Side-chain requirements for a nanobody against the ABM domain of a whiE locus protein

The target is the ABM domain of the 42.8 kDa protein in the whiE locus of Streptomyces coelicolor: VRVVLMLDVHDGMQQEFLDAYERIRDRVAAVPGHVSDQLCQSLENPTQWLLTSEWESAAPFLAWVNSDEHLDTVEPLATCVRDTHSLRYSVL

The starting binder is a nanobody (VHH) of 119 residues: DVQLVESGGGLVQAGGSLRLSCAASGFLSGVLGIYWGRQAPGKGREWVSGIIIRSGSTAYAKSVKGRFTISRDNAKNTLYLQMNNLKPEDTALYYCARWDVSGSSQIYWGQGTQVTVSS

The two are predicted to dock like this:
């Protein structure tokens, strides 16, 4: 499963967002079923970000996003993000 | 479904105070935080202040820090924003929002309450 998270980061909070991501990434990498992630910033609009991740299957991803550990882990993002849009794809 | 209902906006002179309320319905399971944002005419949405549900931690935008105070009541379904020392630059539609990070990671927005600060 590939998850694509499009994020709109508040004006002037790009560094805070990067710092938050850096605090999160190692914990997420240790989650069962997590394969990889990449953080990308739009070349055209610096408030637009893309976080893409790959998971072994849907089950471990759904277990993660519905867990209390997920809430604790992503807490640093709470003040940085203005809007989000999440897409999920099967990897053929 | 989640509904957010703001109230307490109005017209106030510079230096004055207002208290906004946000009544949130629905379950808070999977909710990272509840926030106040604002949008002035012709401008984008600005995050103002928020509370993290699990920790109770609060945060403020630099433009309002020291002047605005966010709080929750004991029922934990109502969010308040105490706005002191208001400036004309604070004029905006103020809305509350919640970030649901489970499943599809959705932010839900209220309709907003207008705050107008006259000089």
């Amino acid at each position: 499963v590939r998850v694509v998270l499009m994020l709109d980061v508040h004006d002037g909070m790009q560094q805070e967002f990067l710092d938050a991501y850096e605090r999160i990434r190692d914990r997420v990498a240790a989650v069962p079923g997590h394969v990889s992630d990449q953080l990308c910033q739009s070349l055209e609009n610096p408030t637009q970000w893309l976080l893409t991740s790959e998971w072994e299957s849907a089950a471990p991803f759904l277990a993660w996003v519905n867990s209390d550990e997920h809430l604790d882990t992503v807490e640093p993002l709470a003040t940085c993000v203005r809007d989000t849009h999440s897409l999920r794809y099967s990897v053929l | 479904d989640v509904q957010l209902v703001e109230s307490g906006g109005g017209l106030v002179q510079a230096g004055g105070s207002l208290r906004l309320s946000c009544a949130a319905s629905g379950f808070l399971s999977g909710v990272l935080g509840i926030y106040w944002g604002r949008q002035a005419p012709g401008k984008g949405r600005e995050w103002v202040s928020g509370i993290i549900i699990r920790s109770g931690s609060t945060a403020y935008a630099k433009s309002v820090k020291g002047r605005f105070t966010i709080s929750r009541d004991n029922a934990k379904n109502t969010l308040y924003l105490q706005m002191n020392n208001l400036k004309p630059e604070d004029t905006a539609l103020y809305y509350c929002a919640r970030w649901d990070v489970s499943g599809s990671s959705q932010i839900y927005w209220g309709q907003g309450t207008q705050v107008t600060v006259s000089s």

All structures and binding effects described here come from computation, and none has been measured. Residues are numbered sequentially along each chain, not by an antibody scheme.

The site comprises a helical stretch of the target, from Asp68 to Thr79, and the strand that follows it. In the starting model, binder Leu32 in CDR1 and Ile52 in CDR2 rest against target Glu75 and Ala78, while binder Arg54 forms salt bridges with target Asp68 and Asp72. In CDR3, binder Trp99 lies where the helix gives way to the strand. Each trial alters the best design so far, called the parent.

1. Should the binder carry p.Ile52Leu, its affinity is predicted to fall. In the parent, this CDR2 isoleucine lies against target Glu75 and Ala78, whereas the variant cannot be placed on the target with confidence. Leucine has the same size but branches differently, so shape may matter here, although there are no reliable new contacts to confirm it.

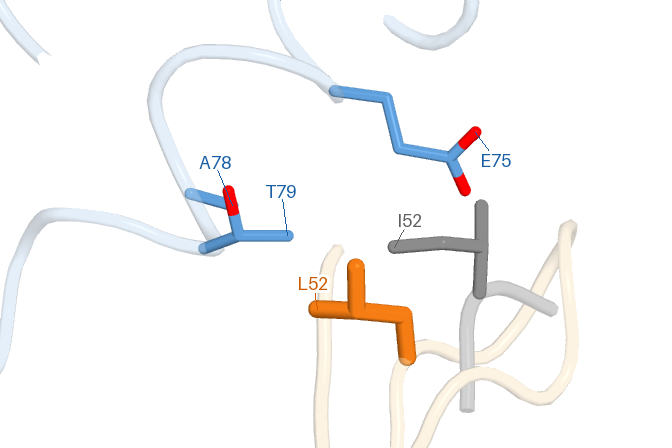
The p.Ile52Leu change beside target Glu75, Ala78 and Thr79, with the old side chain in gray, the new one in orange and target residues in blue. Dashes in these pictures mark polar contacts in a single prediction; a bond that most other predictions lack is treated as absent in the text.

2. For the p.Gly30Val variant, computed affinity drops relative to the parent. Binder Gly30, in CDR1, only grazes target Leu71, and the valine variant yields no dependable pose. A branched side chain may crowd the loop or restrict a backbone conformation that glycine allows.

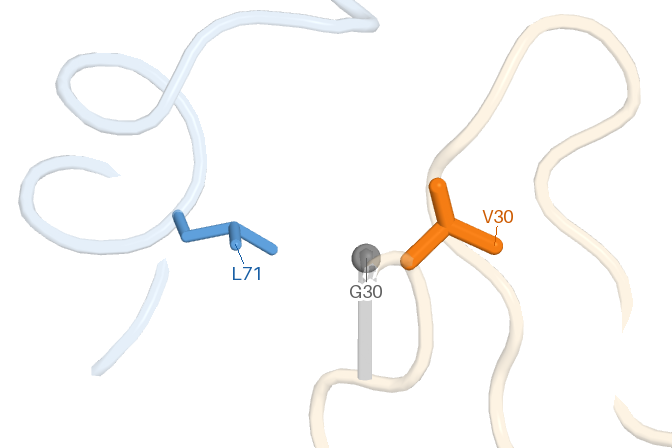
The p.Gly30Val change beside target Leu71.

3. When p.Leu32His is introduced into the parent, modelled binding declines sharply. The CDR1 leucine covers target Val74, Glu75 and Ala78, and with histidine the binder's placement becomes uncertain. A polar ring is probably a poor partner for the valine and alanine on this helix face. The starting design remains the parent.

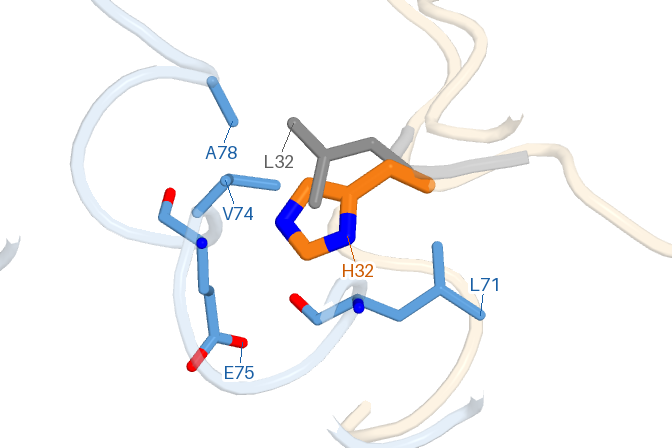
The p.Leu32His variant laid onto the parent's pose, with target Leu71, Val74, Glu75 and Ala78.

4. For p.Ile52Ser + p.Ser57Arg, the predicted binding outlook is strongly positive. In CDR2, Ser52 replaces the isoleucine's packing with a hydrogen bond to target Glu75. Binder position 57, previously without a stable contact, now forms a salt bridge with target Glu75 and hydrogen bonds to Thr79 and to the backbone of Glu75 and Pro76. CDR3 contacts also shift, with binder Gly103 gaining a backbone hydrogen bond to target Arg88 and binder Ser105 losing one to target Thr84. The polar network around the glutamate plausibly explains the gain, but neither change can be credited alone. Both are carried forward.

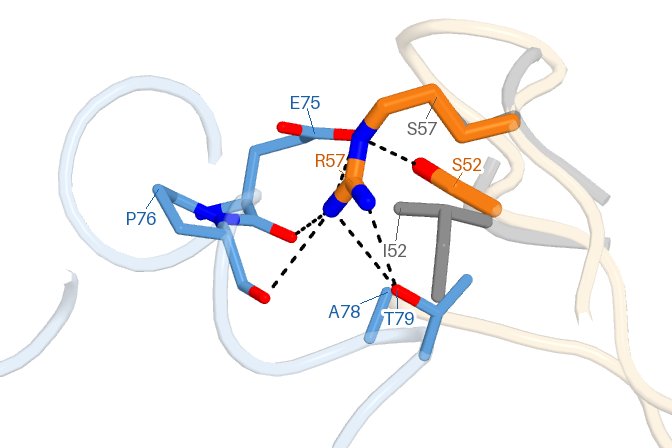
The p.Ile52Ser + p.Ser57Arg changes near target Glu75, Pro76, Ala78 and Thr79, with the old binder laid onto the new pose.

5. With p.Ser102Ala, predicted binding comes out weaker than for the parent. The CDR3 serine brushes target Val65 and Asn66, whereas alanine holds no persistent contact, and binder Trp99 gains a hydrogen bond to target Thr84. These small differences do not readily explain the decline.

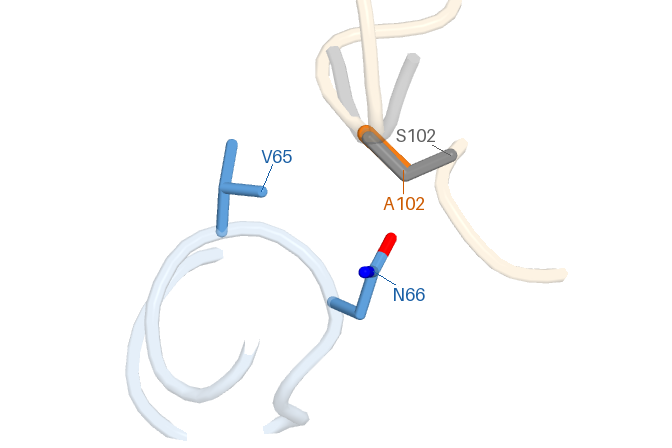
The p.Ser102Ala change beside target Val65 and Asn66.

6. The computed consequence of p.Arg57Glu + p.Ala59His for complex formation is a loss. Binder Glu57 gives up the arginine's salt bridge and hydrogen bonds and puts a negative charge near target Glu75. Binder His59 keeps the alanine's contact with target Thr79 and extends to His10 and Met13. Charge repulsion is the likelier cause, though the histidine's effect is not isolated.

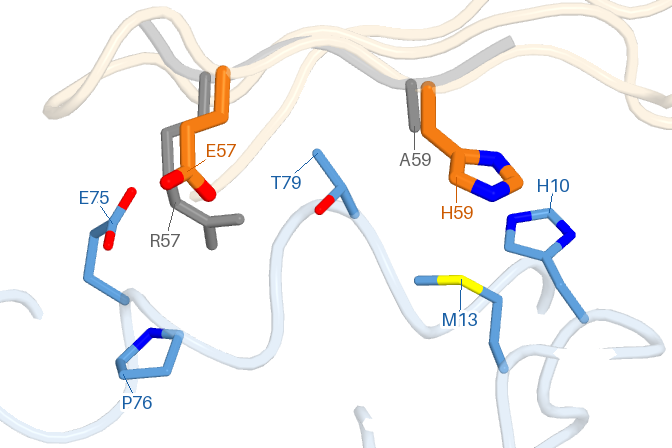
The p.Arg57Glu + p.Ala59His changes with target His10, Met13, Glu75, Pro76 and Thr79.

7. Should the binder carry p.Trp99Gln, its affinity is expected to fall steeply. The CDR3 tryptophan spans target Leu77, Ala78, Val81 and Thr84, while glutamine offers only a hydrogen bond to the Val81 backbone. Hydrogen bonds from binder Gly103 and Ser104 to the target strand also disappear. The large ring appears both to cover a hydrophobic patch and to position the rest of the loop.

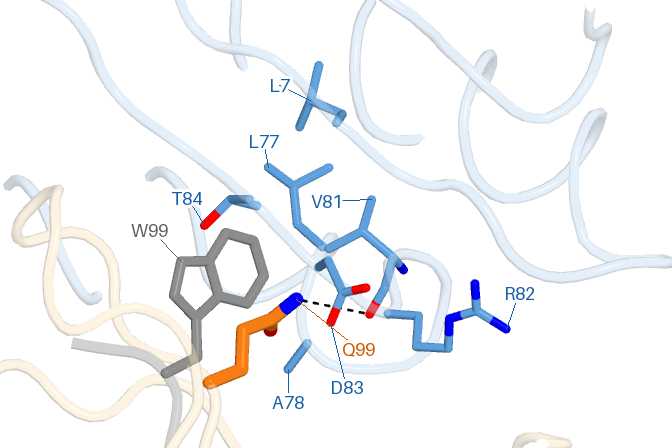
The p.Trp99Gln change among target residues including Leu77, Ala78, Val81 and Thr84.

8. For the p.Ala59Leu variant, predicted affinity stays about level with the parent's. Either side chain at this CDR2 position touches target Thr79, so the extra bulk finds no new partner. The backbone hydrogen bond between binder Ser104 and target Ser86 is lost, and the change is not kept.

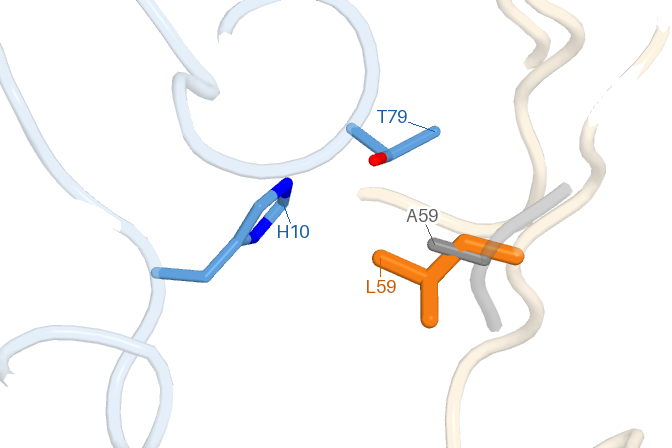
The p.Ala59Leu change beside target His10 and Thr79.

9. When p.Ala59Leu + p.Gly103Tyr is introduced, modelled binding holds roughly steady. Binder Leu59 reaches target His10 as well as Thr79. In CDR3, Tyr103 exchanges the glycine's backbone hydrogen bond to target Arg88 for packing against Leu62 and Arg88. Meanwhile, binder Arg54 loses its salt bridge to target Asp68, and binder Arg57 its bonds to target Glu75. Gains and losses may cancel, and the parent is retained.

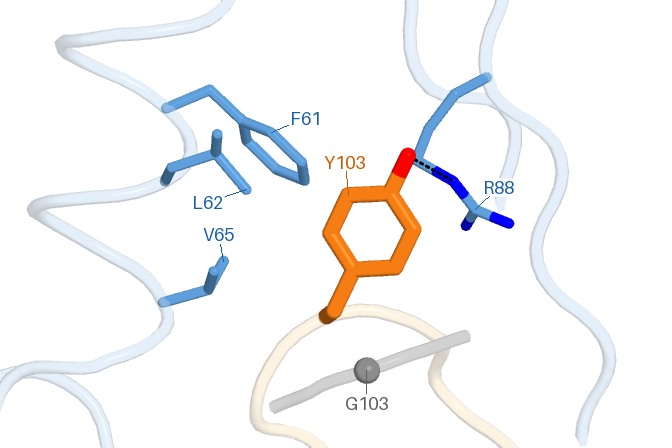
The p.Gly103Tyr change with target Phe61, Leu62, Val65 and Arg88.

10. For p.Arg54Phe, the computed binding outlook is strongly negative. The CDR2 arginine pairs with target Asp68 and Asp72 and lies along Leu71 and Glu75, whereas the variant has no trustworthy pose. Phenylalanine offers bulk without charge, which suggests that this acidic part of the helix needs a positive partner.

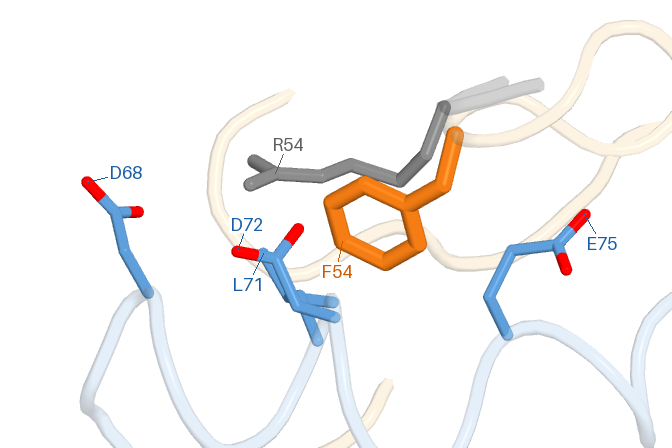
The p.Arg54Phe variant laid onto the parent's pose, with target Asp68, Leu71, Asp72 and Glu75.

11. With p.Gln106Arg, predicted binding comes out stronger than for the parent. The CDR3 glutamine scarcely reaches target Thr84, but the longer arginine settles against target His85, and binder Ser104 gains a hydrogen bond to target Arg88. Closer engagement of the strand seems to outweigh the loss of contacts from binder Leu32 to target Leu77 and from binder Arg54 to target Asp68. This variant becomes the parent.

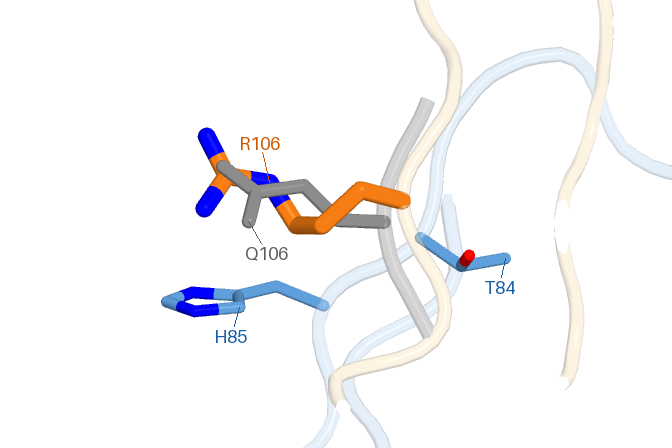
The p.Gln106Arg change beside target Thr84 and His85.

12. The pair p.Arg57Lys + p.Ser104Ile makes no clear difference to modelled complex formation. Binder Lys57 leaves the arginine's partners on the helix for a salt bridge with target Glu16. In CDR3, Ile104 rests on target Arg88 in place of the serine's hydrogen bonds to Ser86 and Arg88. Binder Gly103 and Arg106 lose strand contacts, while binder Leu32, Arg54 and Trp99 gain contacts with target Leu77, Asp68 and Leu7, respectively. The exchanges apparently balance, and neither change is kept.

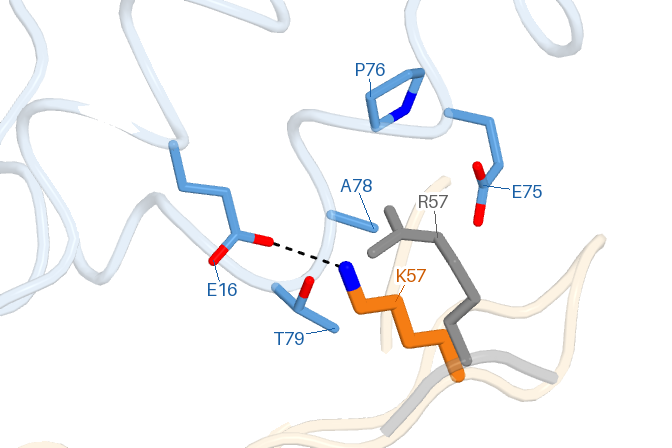
The p.Arg57Lys change with target Glu16, Glu75, Pro76, Ala78 and Thr79.

13. Should the binder carry p.Leu32Ile + p.Ser105Pro, its affinity is predicted to fall. Binder Ile32 touches target Val74 and Ala78, as leucine does. In CDR3, Pro105 presses on target Ser86 where serine makes only glancing contacts, but the backbone pairing of binder Ser104 with that residue is lost, amid other shifts in CDR2 and CDR3. Proline's constrained backbone may distort the loop, although a cost from the isoleucine cannot be excluded.

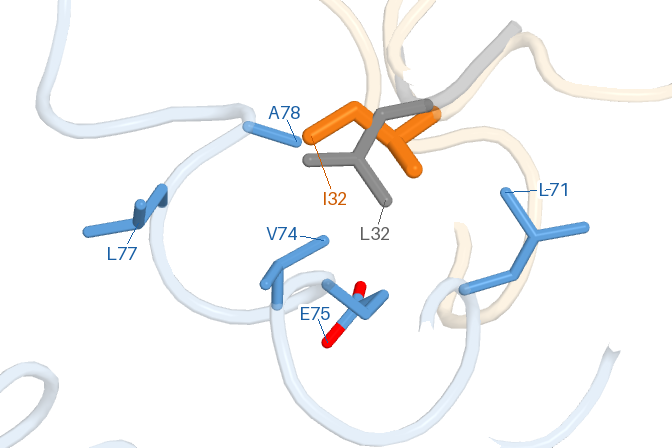
The p.Leu32Ile change with target Leu71, Val74, Glu75, Leu77 and Ala78.

14. For the p.Ser105Tyr variant, computed affinity rises. Where the binder's serine only skims the surface, tyrosine packs against target Leu5, His70, His85 and Ser86. It also hydrogen-bonds to target His70 and, through its backbone, to Thr84. The ring seems to fill vacant space between helix and strand. Binder Leu32 shifts from target Ala78 to Leu71, and binder Ser55 and Ser104 give up some contact. The change is carried forward.

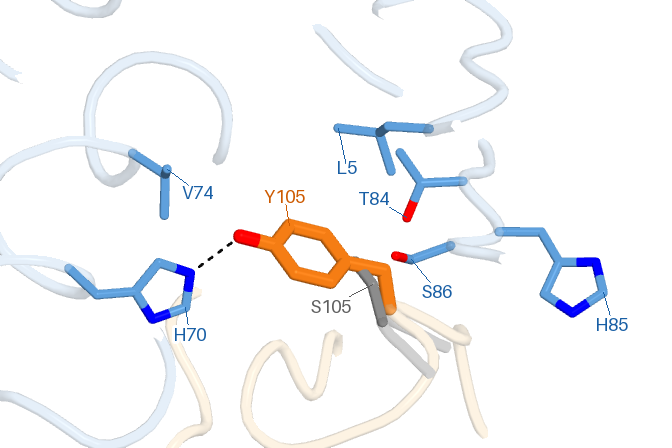
The p.Ser105Tyr change with target Leu5, His70, Val74, Thr84, His85 and Ser86.

15. When p.Ile34Leu + p.Ile107Thr is introduced, predicted binding improves. Binder position 34, in CDR1, has no lasting target contact with either side chain. In CDR3, Thr107 preserves the isoleucine's packing on target Asp83, adds a backbone hydrogen bond to it, and bonds to the backbone of target Arg82. Binder Tyr35 gains a hydrogen bond to the target's Val81 backbone, and binder Tyr105 shifts its packing from target His85 to Thr84. Threonine plausibly suits this polar stretch of strand, but Leu34 may contribute indirectly. Both changes enter the parent.

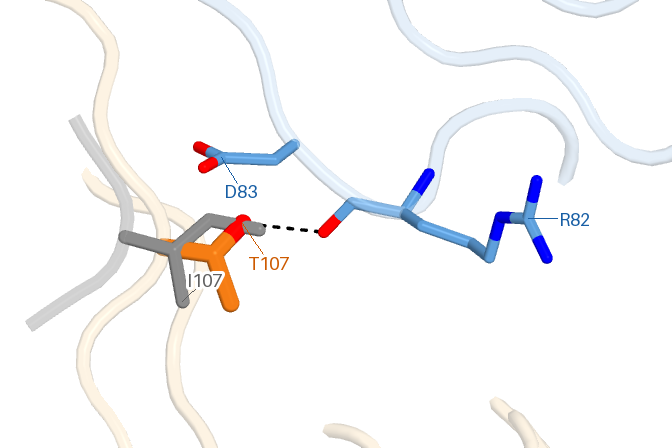
The p.Ile107Thr change beside target Arg82 and Asp83.

16. For p.Tyr105Leu, the modelled binding outlook is strongly negative. Leucine touches only target Asp83, forfeiting the tyrosine's contacts with Leu5, His70, Thr84 and Ser86. Binder Val101 and Gly103 lose their hold on target His70 and Arg88, while binder Tyr35 and Trp47 find new partners, suggesting a shifted pose. Hydrophobicity alone seems unable to replace the tyrosine's reach and hydrogen bonding, and the parent is retained.

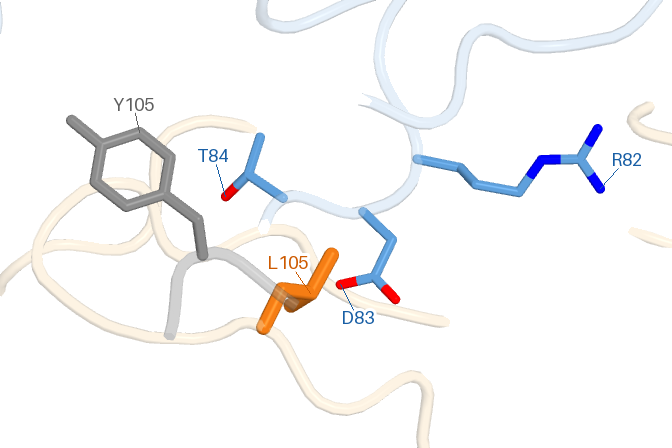
The p.Tyr105Leu change near target Arg82, Asp83 and Thr84, with the old binder laid onto the new pose.

The best design overall is that of trial 15, which carries p.Ile34Leu + p.Ile52Ser + p.Ser57Arg + p.Ser105Tyr + p.Gln106Arg + p.Ile107Thr. Its interface is modelled with confidence, and it is predicted to bind far better than the starting nanobody.

Its sequence is: DVQLVESGGGLVQAGGSLRLSCAASGFLSGVLGLYWGRQAPGKGREWVSGISIRSGRTAYAKSVKGRFTISRDNAKNTLYLQMNNLKPEDTALYYCARWDVSGSYRTYWGQGTQVTVSS

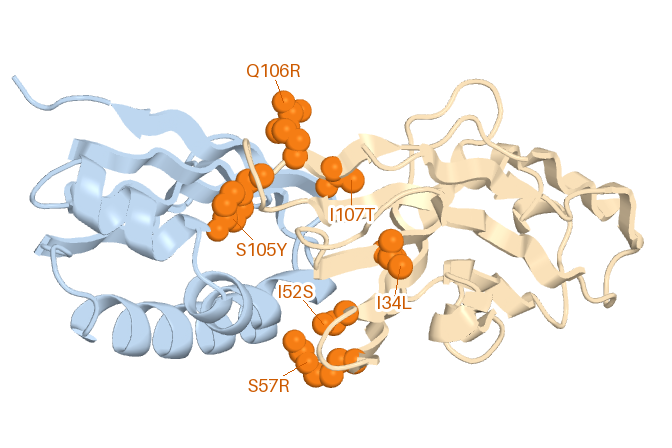
The whole final complex, with the target in pale blue, the binder in pale orange and the side chains that differ from the start as orange spheres.

Against the target's acidic helix, the predictions favor a positively charged, hydrogen-bonding CDR2. Binder Arg54 faces target Asp68 and Asp72, and binder Ser52 and Arg57 together engage target Glu75, although lysine at 57 is tolerated alongside p.Ser104Ile. The nonpolar surfaces call for leucine at binder position 32, against target Leu71 and Val74, and tryptophan at 99, against target Leu77, Ala78 and Val81. Along the strand, the favored CDR3 has tyrosine at 105, arginine at 106 and threonine at 107, the last tested only with Leu34. In the final model, binder Arg106 also forms a salt bridge with target Asp83.

The predictions weigh most heavily against histidine at binder position 32, phenylalanine at 54, glutamine at 99 and leucine at 105. They also disfavor valine at 30, leucine at 52 and alanine at 102 and, less certainly because the changes are paired, an acid at 57 or proline at 105. Added bulk at 59, alone or with tyrosine at 103, brings no predicted benefit.